# Nanobody replacements against a DUF4136 domain-containing protein

The target is a DUF4136 domain-containing protein from Chlorobiaceae.

Target sequence: MPGGWTTFRSLSDSDQAVFREATSQLLGVKYEPLLVRTQVVAGMNYEYYCLAKVVAPKSTWYPVLVQIFKPLQGKAVVKQIIR

Starting nanobody, numbered sequentially rather than by an antibody scheme: EVQLVESGGGLVQPGGSLRLSCAASDYTFSSNIMGWYRQAPGKGREFVAAITWGGSTLYADSVKGRFTISRDNSKNTVYLQMNSLRAEDTAVYYCAAFVPGPTVDTYWGQGTQVTVSS

Modelled complex:
């Protein structure tokens, strides 16, 4: 059964690894995750509170939430990016 | 509702320093990211720096090495120490708070003017 969401906290090394795994193929936007919270499911849901910047001249950083699901087996995937 | 009040702006010569402060008045602030944006005349609002309550930071490339963001969680206050100021740093500096919800909500202060001029 799904658990509740934790509060936002700093990223551990494993949180960083999950983020890199799920986002490594995304192009055109640089994401810097600053906080994370998790929810236990069959696997793990992650919500990363990030700053994002389009890789383009005159772009600036803006806040986003990046939702990632890590299954019990398999690759972590981005589910949604919320601006 | 988060209320943000900036202070510390002013007129300074190139190469000079200023310290901006931003006091926040909402108790729910401990899980938020705070930061500074700036807006020069005729330009869009641009990111300067951000800090989490745990002290993790991010800086715009244009200010790295010159500006330092910090916070005092006991005072709900965020600071921007600006050193080696240049004319292109002239702008209204806005404190920002980013609050997660169904979307990312952004709260802004009223702004404080920084003018770098010889």
């Amino acid at each position: 059964m799904p658990g509740g969401w934790t509060t936002f906290r700093s990223l551990s090394d494993s949180d960083q690894a999950v983020f890199r795994e799920a986002t490594s193929q995304l192009l055109g936007v640089k994401y810097e995750p600053l906080l994370v919270r998790t929810q236990v499911v069959a696997g793990m849901n992650y919500e990363y509170y990030c700053l994002a910047k389009v890789v383009a001249p005159k772009s600036t950083w803006y806040p986003v939430l990046v939702q990632i699901f890590k299954p019990l087996q398999g690759k972590a995937v981005v589910k949604q990016i919320i601006r | 509702e988060v209320q943000l009040v900036e202070s510390g702006g002013g007129l300074v010569q190139p190469g000079g320093s200023l310290r901006l402060s931003c006091a926040a008045s909402d108790y729910t602030f401990s899980s938020n990211i705070m930061g500074w944006y700036r807006q020069a005349p005729g330009k869009g609002r641009e990111f300067v720096a951000a800090i989490t309550w745990g002290g993790s930071t991010l800086y715009a490339d244009s200010v790295k090495g010159r500006f330092t963001i910090s916070r005092d969680n006991s005072k709900n206050t965020v600071y921007l120490q600006m050193n080696s100021l240049r004319a292109e740093d002239t702008a209204v500096y806005y404190c920002a708070a980013f609050v997660p919800g169904p979307t990312v909500d952004t709260y802004w202060g009223q702004g404080t003017q920084v003018t770098v001029s010889s």

All structures and binding effects here are computed, not measured.

## Step 1: V104I

Should V104I bind the target worse than the baseline, here the starting design?

Result: No, it should bind about the same, so Val104 stays. Both side chains at this CDR3 position rest on the target's Tyr49, Pro63, Val64 and Leu65, although binder Phe98 loses contact with target Leu51. This hydrophobic patch seems to tolerate an extra carbon without rewarding it.

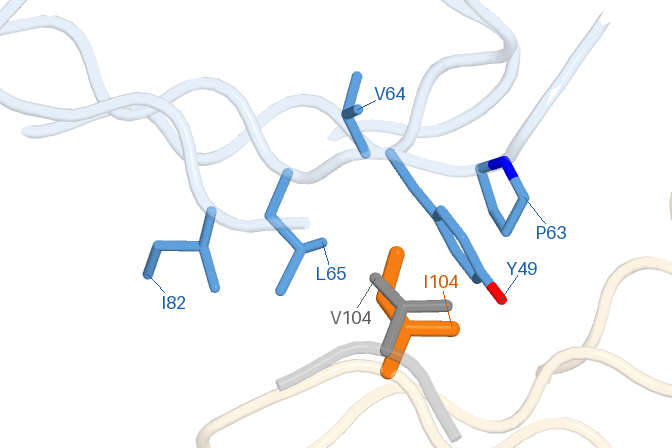
Close-up of V104I, with the old side chain gray, the new one orange, and target Tyr49, Pro63, Val64, Leu65 and Ile82 blue. These views use one predicted model apiece and draw its polar contacts as dashes; only those that persist from model to model count as bonds in the text.

## Step 2: D105K

Is D105K predicted to make the nanobody stick better?

Result: Yes, predicted binding improves, and D105K joins the baseline. Neither aspartate nor lysine at this CDR3 position keeps a stable contact with the target, so contacts do not explain the gain. Reversing the charge may help through longer-range electrostatics.

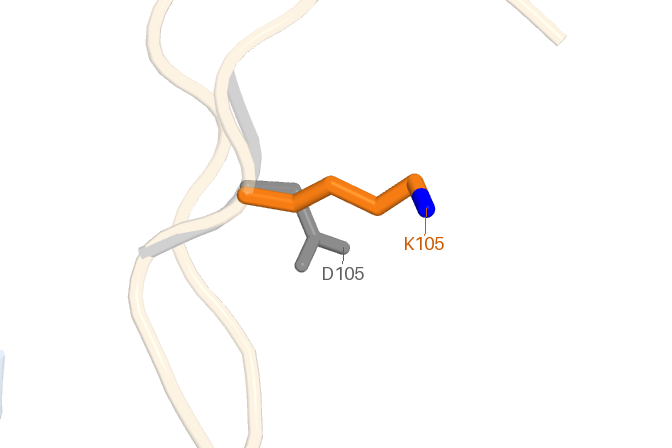
Close-up of D105K, with no target residue near enough to draw.

## Step 3: T52I

Is T52I expected to bind worse than the baseline?

Result: Yes, predicted binding is worse, and Thr52 stays. Both residues at this CDR2 position lie against target Leu34 and Leu35, leaving the loss unexplained. Trading a hydroxyl for more hydrocarbon need not help, even beside leucines.

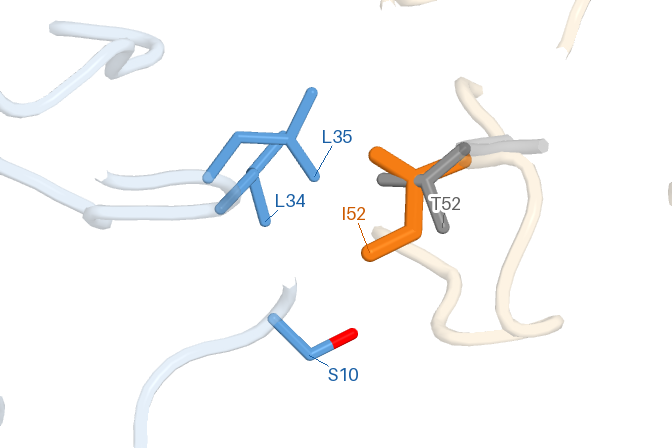
T52I beside target Ser10, Leu34 and Leu35.

## Step 4: L58P

Does modelled binding survive L58P intact?

Result: No, it weakens greatly in the model, and Leu58 stays. This CDR2 leucine contacts target Glu32, Leu51 and Trp61, whereas proline reaches only Glu32. The nanobody shifts, breaking the hydrogen bonds from its framework Tyr37 to the target's Trp61 backbone and from its Phe47 backbone to target Thr60. Binder Thr52 also leaves target Leu35. A new salt bridge from binder Asp61 to target Lys53 apparently cannot compensate for proline's short reach and constrained backbone.

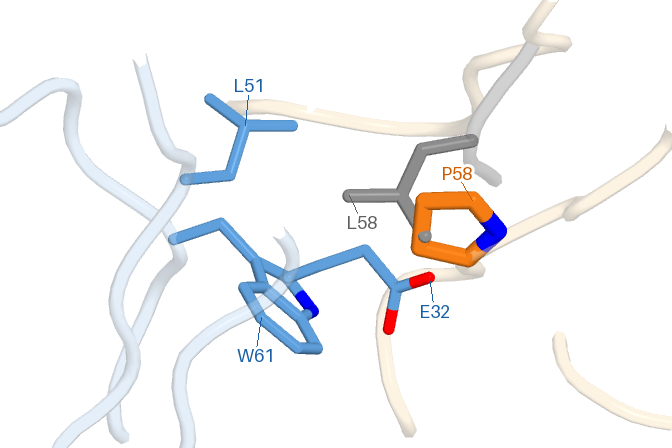
L58P beside target Glu32, Leu51 and Trp61.

## Step 5: A50L

Is predicted binding with A50L better than, worse than or the same as the baseline?

Result: Far worse, so Ala50 stays. In CDR2, alanine only grazes target Leu51, while leucine presses on Leu34 and Leu51. The nanobody moves and gains contacts, including the salt bridge to target Lys53, but again loses both framework hydrogen bonds. The larger side chain probably wedges the partners out of alignment.

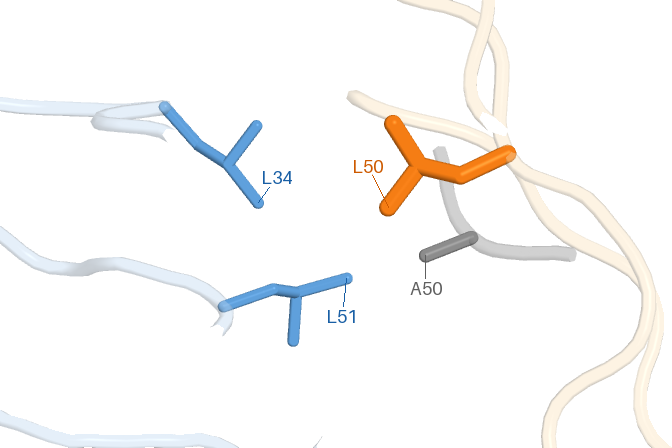
A50L beside target Leu34 and Leu51.

## Step 6: V104Y

Should V104Y bind less well than the baseline?

Result: Yes, it should bind far worse, and Val104 remains. Tyrosine keeps target Pro63 and Leu65 and reaches Arg83, but gives up Tyr49 and Val64. Binder Phe98 and Pro100 also lose target Leu51 and Leu65, respectively. Since isoleucine is tolerated, this site seems to suit a compact aliphatic group better than a long aromatic one.

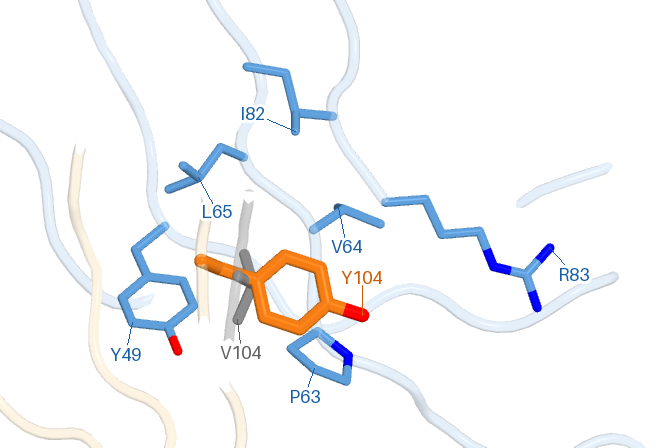
V104Y among target Tyr49, Pro63, Val64, Leu65, Ile82 and Arg83.

## Step 7: F98I

Does F98I strengthen predicted binding?

Result: No, it makes predicted binding much worse, and Phe98 stays. This CDR3 phenylalanine sits against target Tyr49, Leu51 and Pro63, and its backbone hydrogen-bonds to Tyr49. Isoleucine loses that bond and the Leu51 contact. Though hydrophobic, a shorter, branched side chain probably cannot stand in for the flat ring.

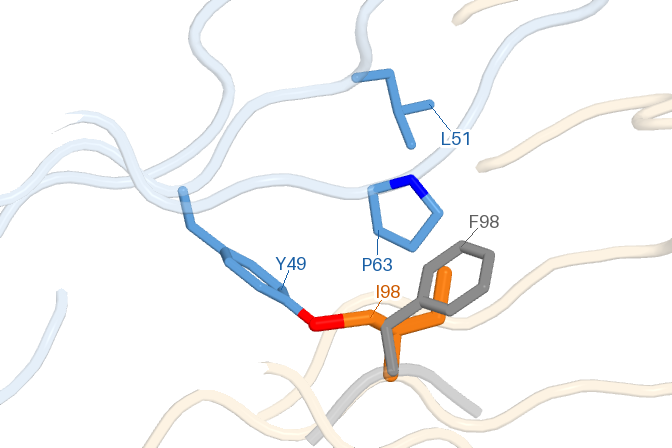
F98I beside target Tyr49, Leu51 and Pro63.

## Step 8: S31T

Is S31T a weaker predicted binder than the baseline?

Result: No, they are comparable, and Ser31 stays. The CDR1 serine only brushes target Tyr49, and threonine only brushes Leu35. Such a peripheral position probably gives an added methyl group little to do.

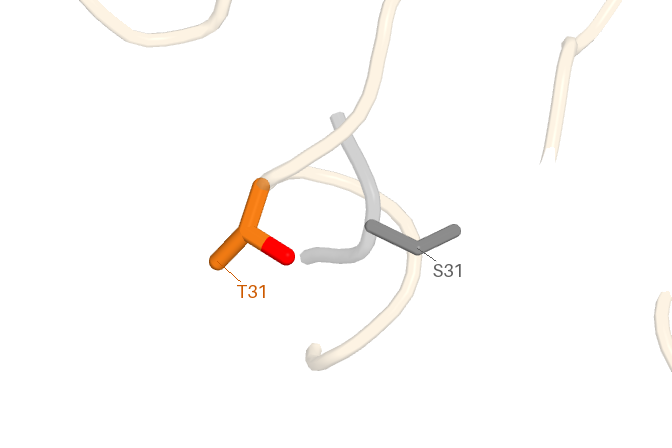
Close-up of S31T, with no target residue near enough to draw.

## Step 9: L58E

Is binding expected to come through L58E intact?

Result: No, it is predicted to weaken sharply, so Leu58 remains. The variant cannot be placed reliably on the target, so its contacts are unknown. Glutamate plausibly fares badly because it brings a negative charge near target Glu32 and removes hydrophobic cover from Leu51 and Trp61.

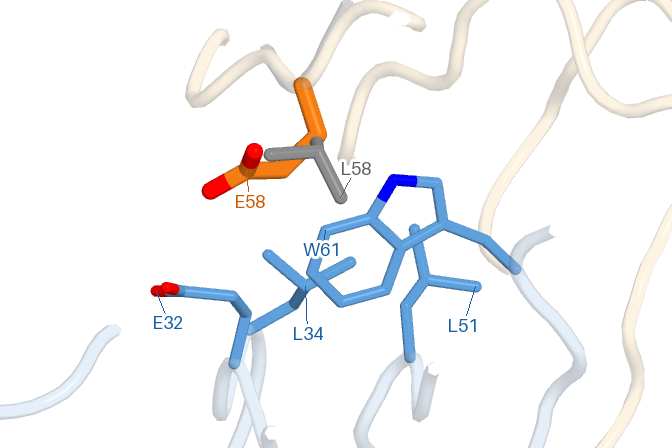
L58E with target Glu32, Leu34, Leu51 and Trp61.

## Step 10: G101Y

Should G101Y bind better, worse or the same compared with the baseline?

Result: It should bind better, and G101Y joins D105K in the baseline. The CDR3 glycine hardly reaches target Leu65. Tyrosine lies against Phe8, Arg37 and Leu65 and hydrogen-bonds to Arg37 and Glu47. A ring tipped with a hydroxyl seems well matched to this partly oily, partly charged patch. That apparently outweighs binder Pro100 losing target Phe8 and binder Val104 losing target Val64.

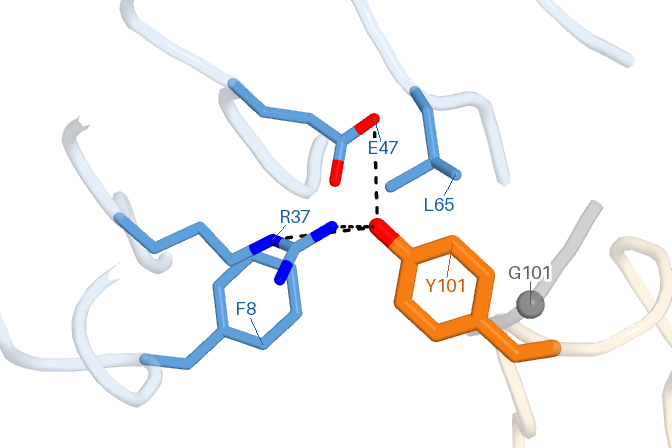
G101Y among target Phe8, Arg37, Glu47 and Leu65.

## Step 11: N32D

Should we expect N32D to bind worse than the baseline?

Result: No, predicted binding is about the same, and Asn32 stays. Both residues at this CDR1 position touch target Leu35. They are similar in shape, and the new charge finds no partner, which may explain the indifference.

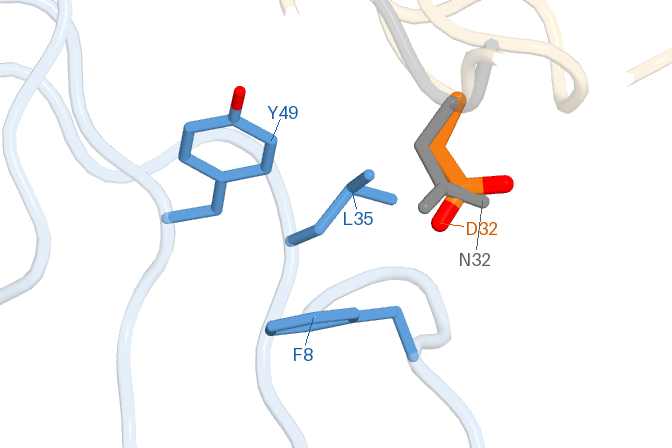
N32D near target Phe8, Leu35 and Tyr49.

## Step 12: F98W

Does F98W give the nanobody a better modelled grip?

Result: No, modelled binding is far worse, and Phe98 remains. Tryptophan keeps the backbone hydrogen bond to target Tyr49 and the Pro63 contact, but leans on Tyr49 instead of Leu51. Binder Tyr101 also loses target Leu65. The Leu51 contact disappears harmlessly with V104I, so the cause may be a wider disturbance of CDR3 by the larger ring.

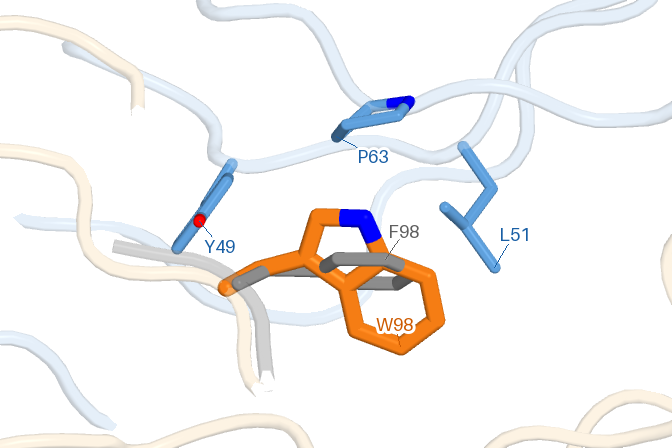
F98W beside target Tyr49, Leu51 and Pro63.

## Step 13: F98Y

Is F98Y predicted to be worse at binding than the baseline?

Result: Yes, far worse, so Phe98 is kept. Tyrosine still touches target Leu51 and Pro63, but the backbone hydrogen bond to Tyr49 is gone. The added hydroxyl may be hard to accommodate here, displacing the backbone.

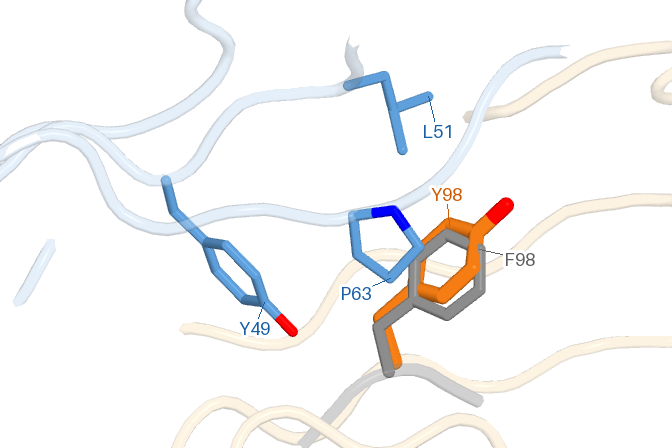
F98Y beside target Tyr49, Leu51 and Pro63.

## Step 14: Y101W

Does computed binding hold up under Y101W?

Result: No, computed binding weakens, and Tyr101 stays. Tryptophan touches only target Arg37, losing Phe8, Leu65 and the hydrogen bonds to Arg37 and Glu47. The backbone bonds from binder Phe98 and Val99 to target Tyr49 also break. Tyrosine's advantage therefore seems to lie in its shape and hydroxyl, beyond simply being aromatic.

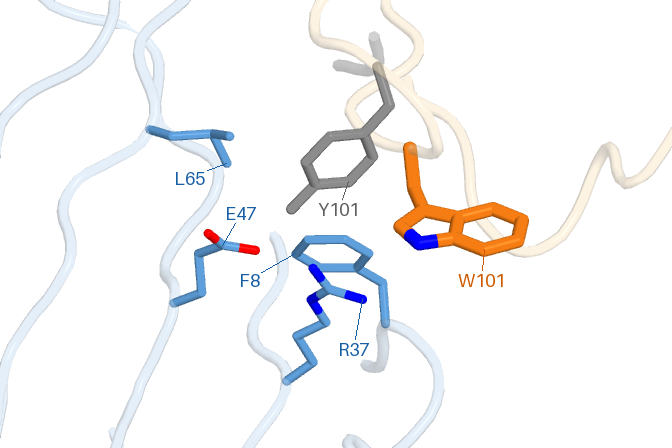
Y101W among target Phe8, Arg37, Glu47 and Leu65.

## Step 15: L58I

Is L58I expected to leave binding better, worse or the same?

Result: Predicted binding is far worse, and Leu58 is kept. Isoleucine touches the same target residues, Glu32, Leu51 and Trp61, and binder Phe98 even gains packing against target Tyr49. The contacts do not explain the drop, though branching nearer the backbone may spoil the fit.

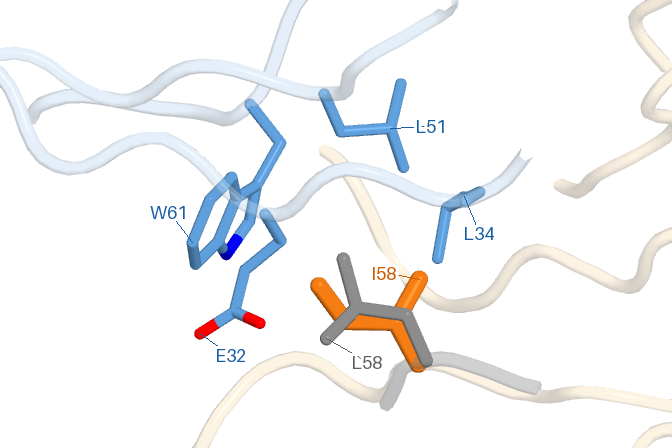
L58I with target Glu32, Leu34, Leu51 and Trp61.

## Step 16: F98E

Should F98E bind the target worse than the baseline?

Result: Yes, it should bind far worse, and Phe98 stays. Glutamate touches and hydrogen-bonds to target Tyr49 but abandons Leu51 and Pro63. Both framework hydrogen bonds vanish, and binder Leu58 loses target Trp61. A charge on this hydrophobic patch probably unsettles the wider interface.

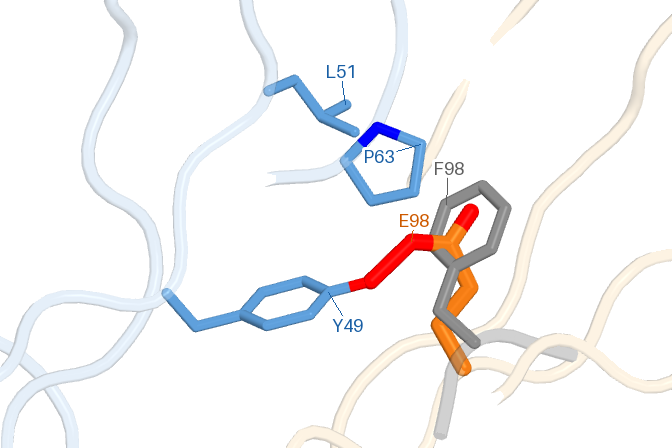
F98E beside target Tyr49, Leu51 and Pro63.

## The final design and what the target wants

The best design carries D105K and G101Y. It is predicted to bind far better than the start, with a confidently modelled interface.

Final sequence: EVQLVESGGGLVQPGGSLRLSCAASDYTFSSNIMGWYRQAPGKGREFVAAITWGGSTLYADSVKGRFTISRDNSKNTVYLQMNSLRAEDTAVYYCAAFVPYPTVKTYWGQGTQVTVSS

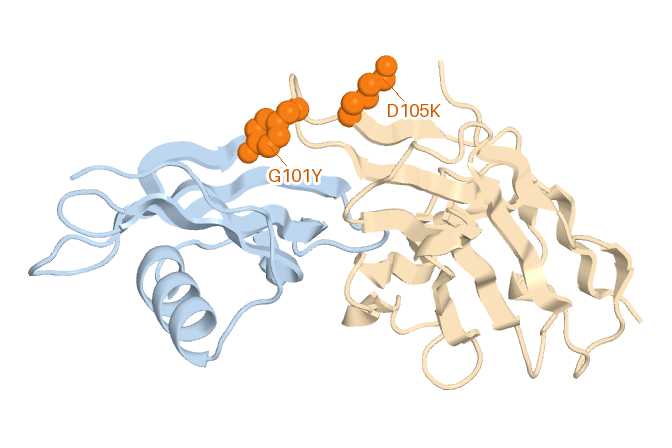
The final complex, with the target pale blue, the binder pale orange, and the D105K and G101Y side chains as orange spheres.

The predictions favor a CDR3 with Phe98 on target Leu51 and Pro63, and with backbone hydrogen bonds from binder Phe98 and Val99 to target Tyr49. They favor tyrosine at binder position 101, where it combines packing with bonds to target Arg37 and Glu47. Binder position 104 suits valine or isoleucine, and 105 does better with lysine than aspartate despite lacking a stable contact.

Outside CDR3, the favored designs keep Leu58 against target Glu32, Leu51 and Trp61, a small Ala50, and Ile33 and Thr52 beside target Leu34 and Leu35. They also preserve the hydrogen bonds from binder Tyr37 and Phe47 to target Trp61 and Thr60.

On the binder, the predictions argue against leucine's bulk at 50, isoleucine at 52, tryptophan at 101, tyrosine at 104, proline at 58 and negative charge at 58 or 98. At those last two positions, even the close chemical relatives tried carry a large predicted cost.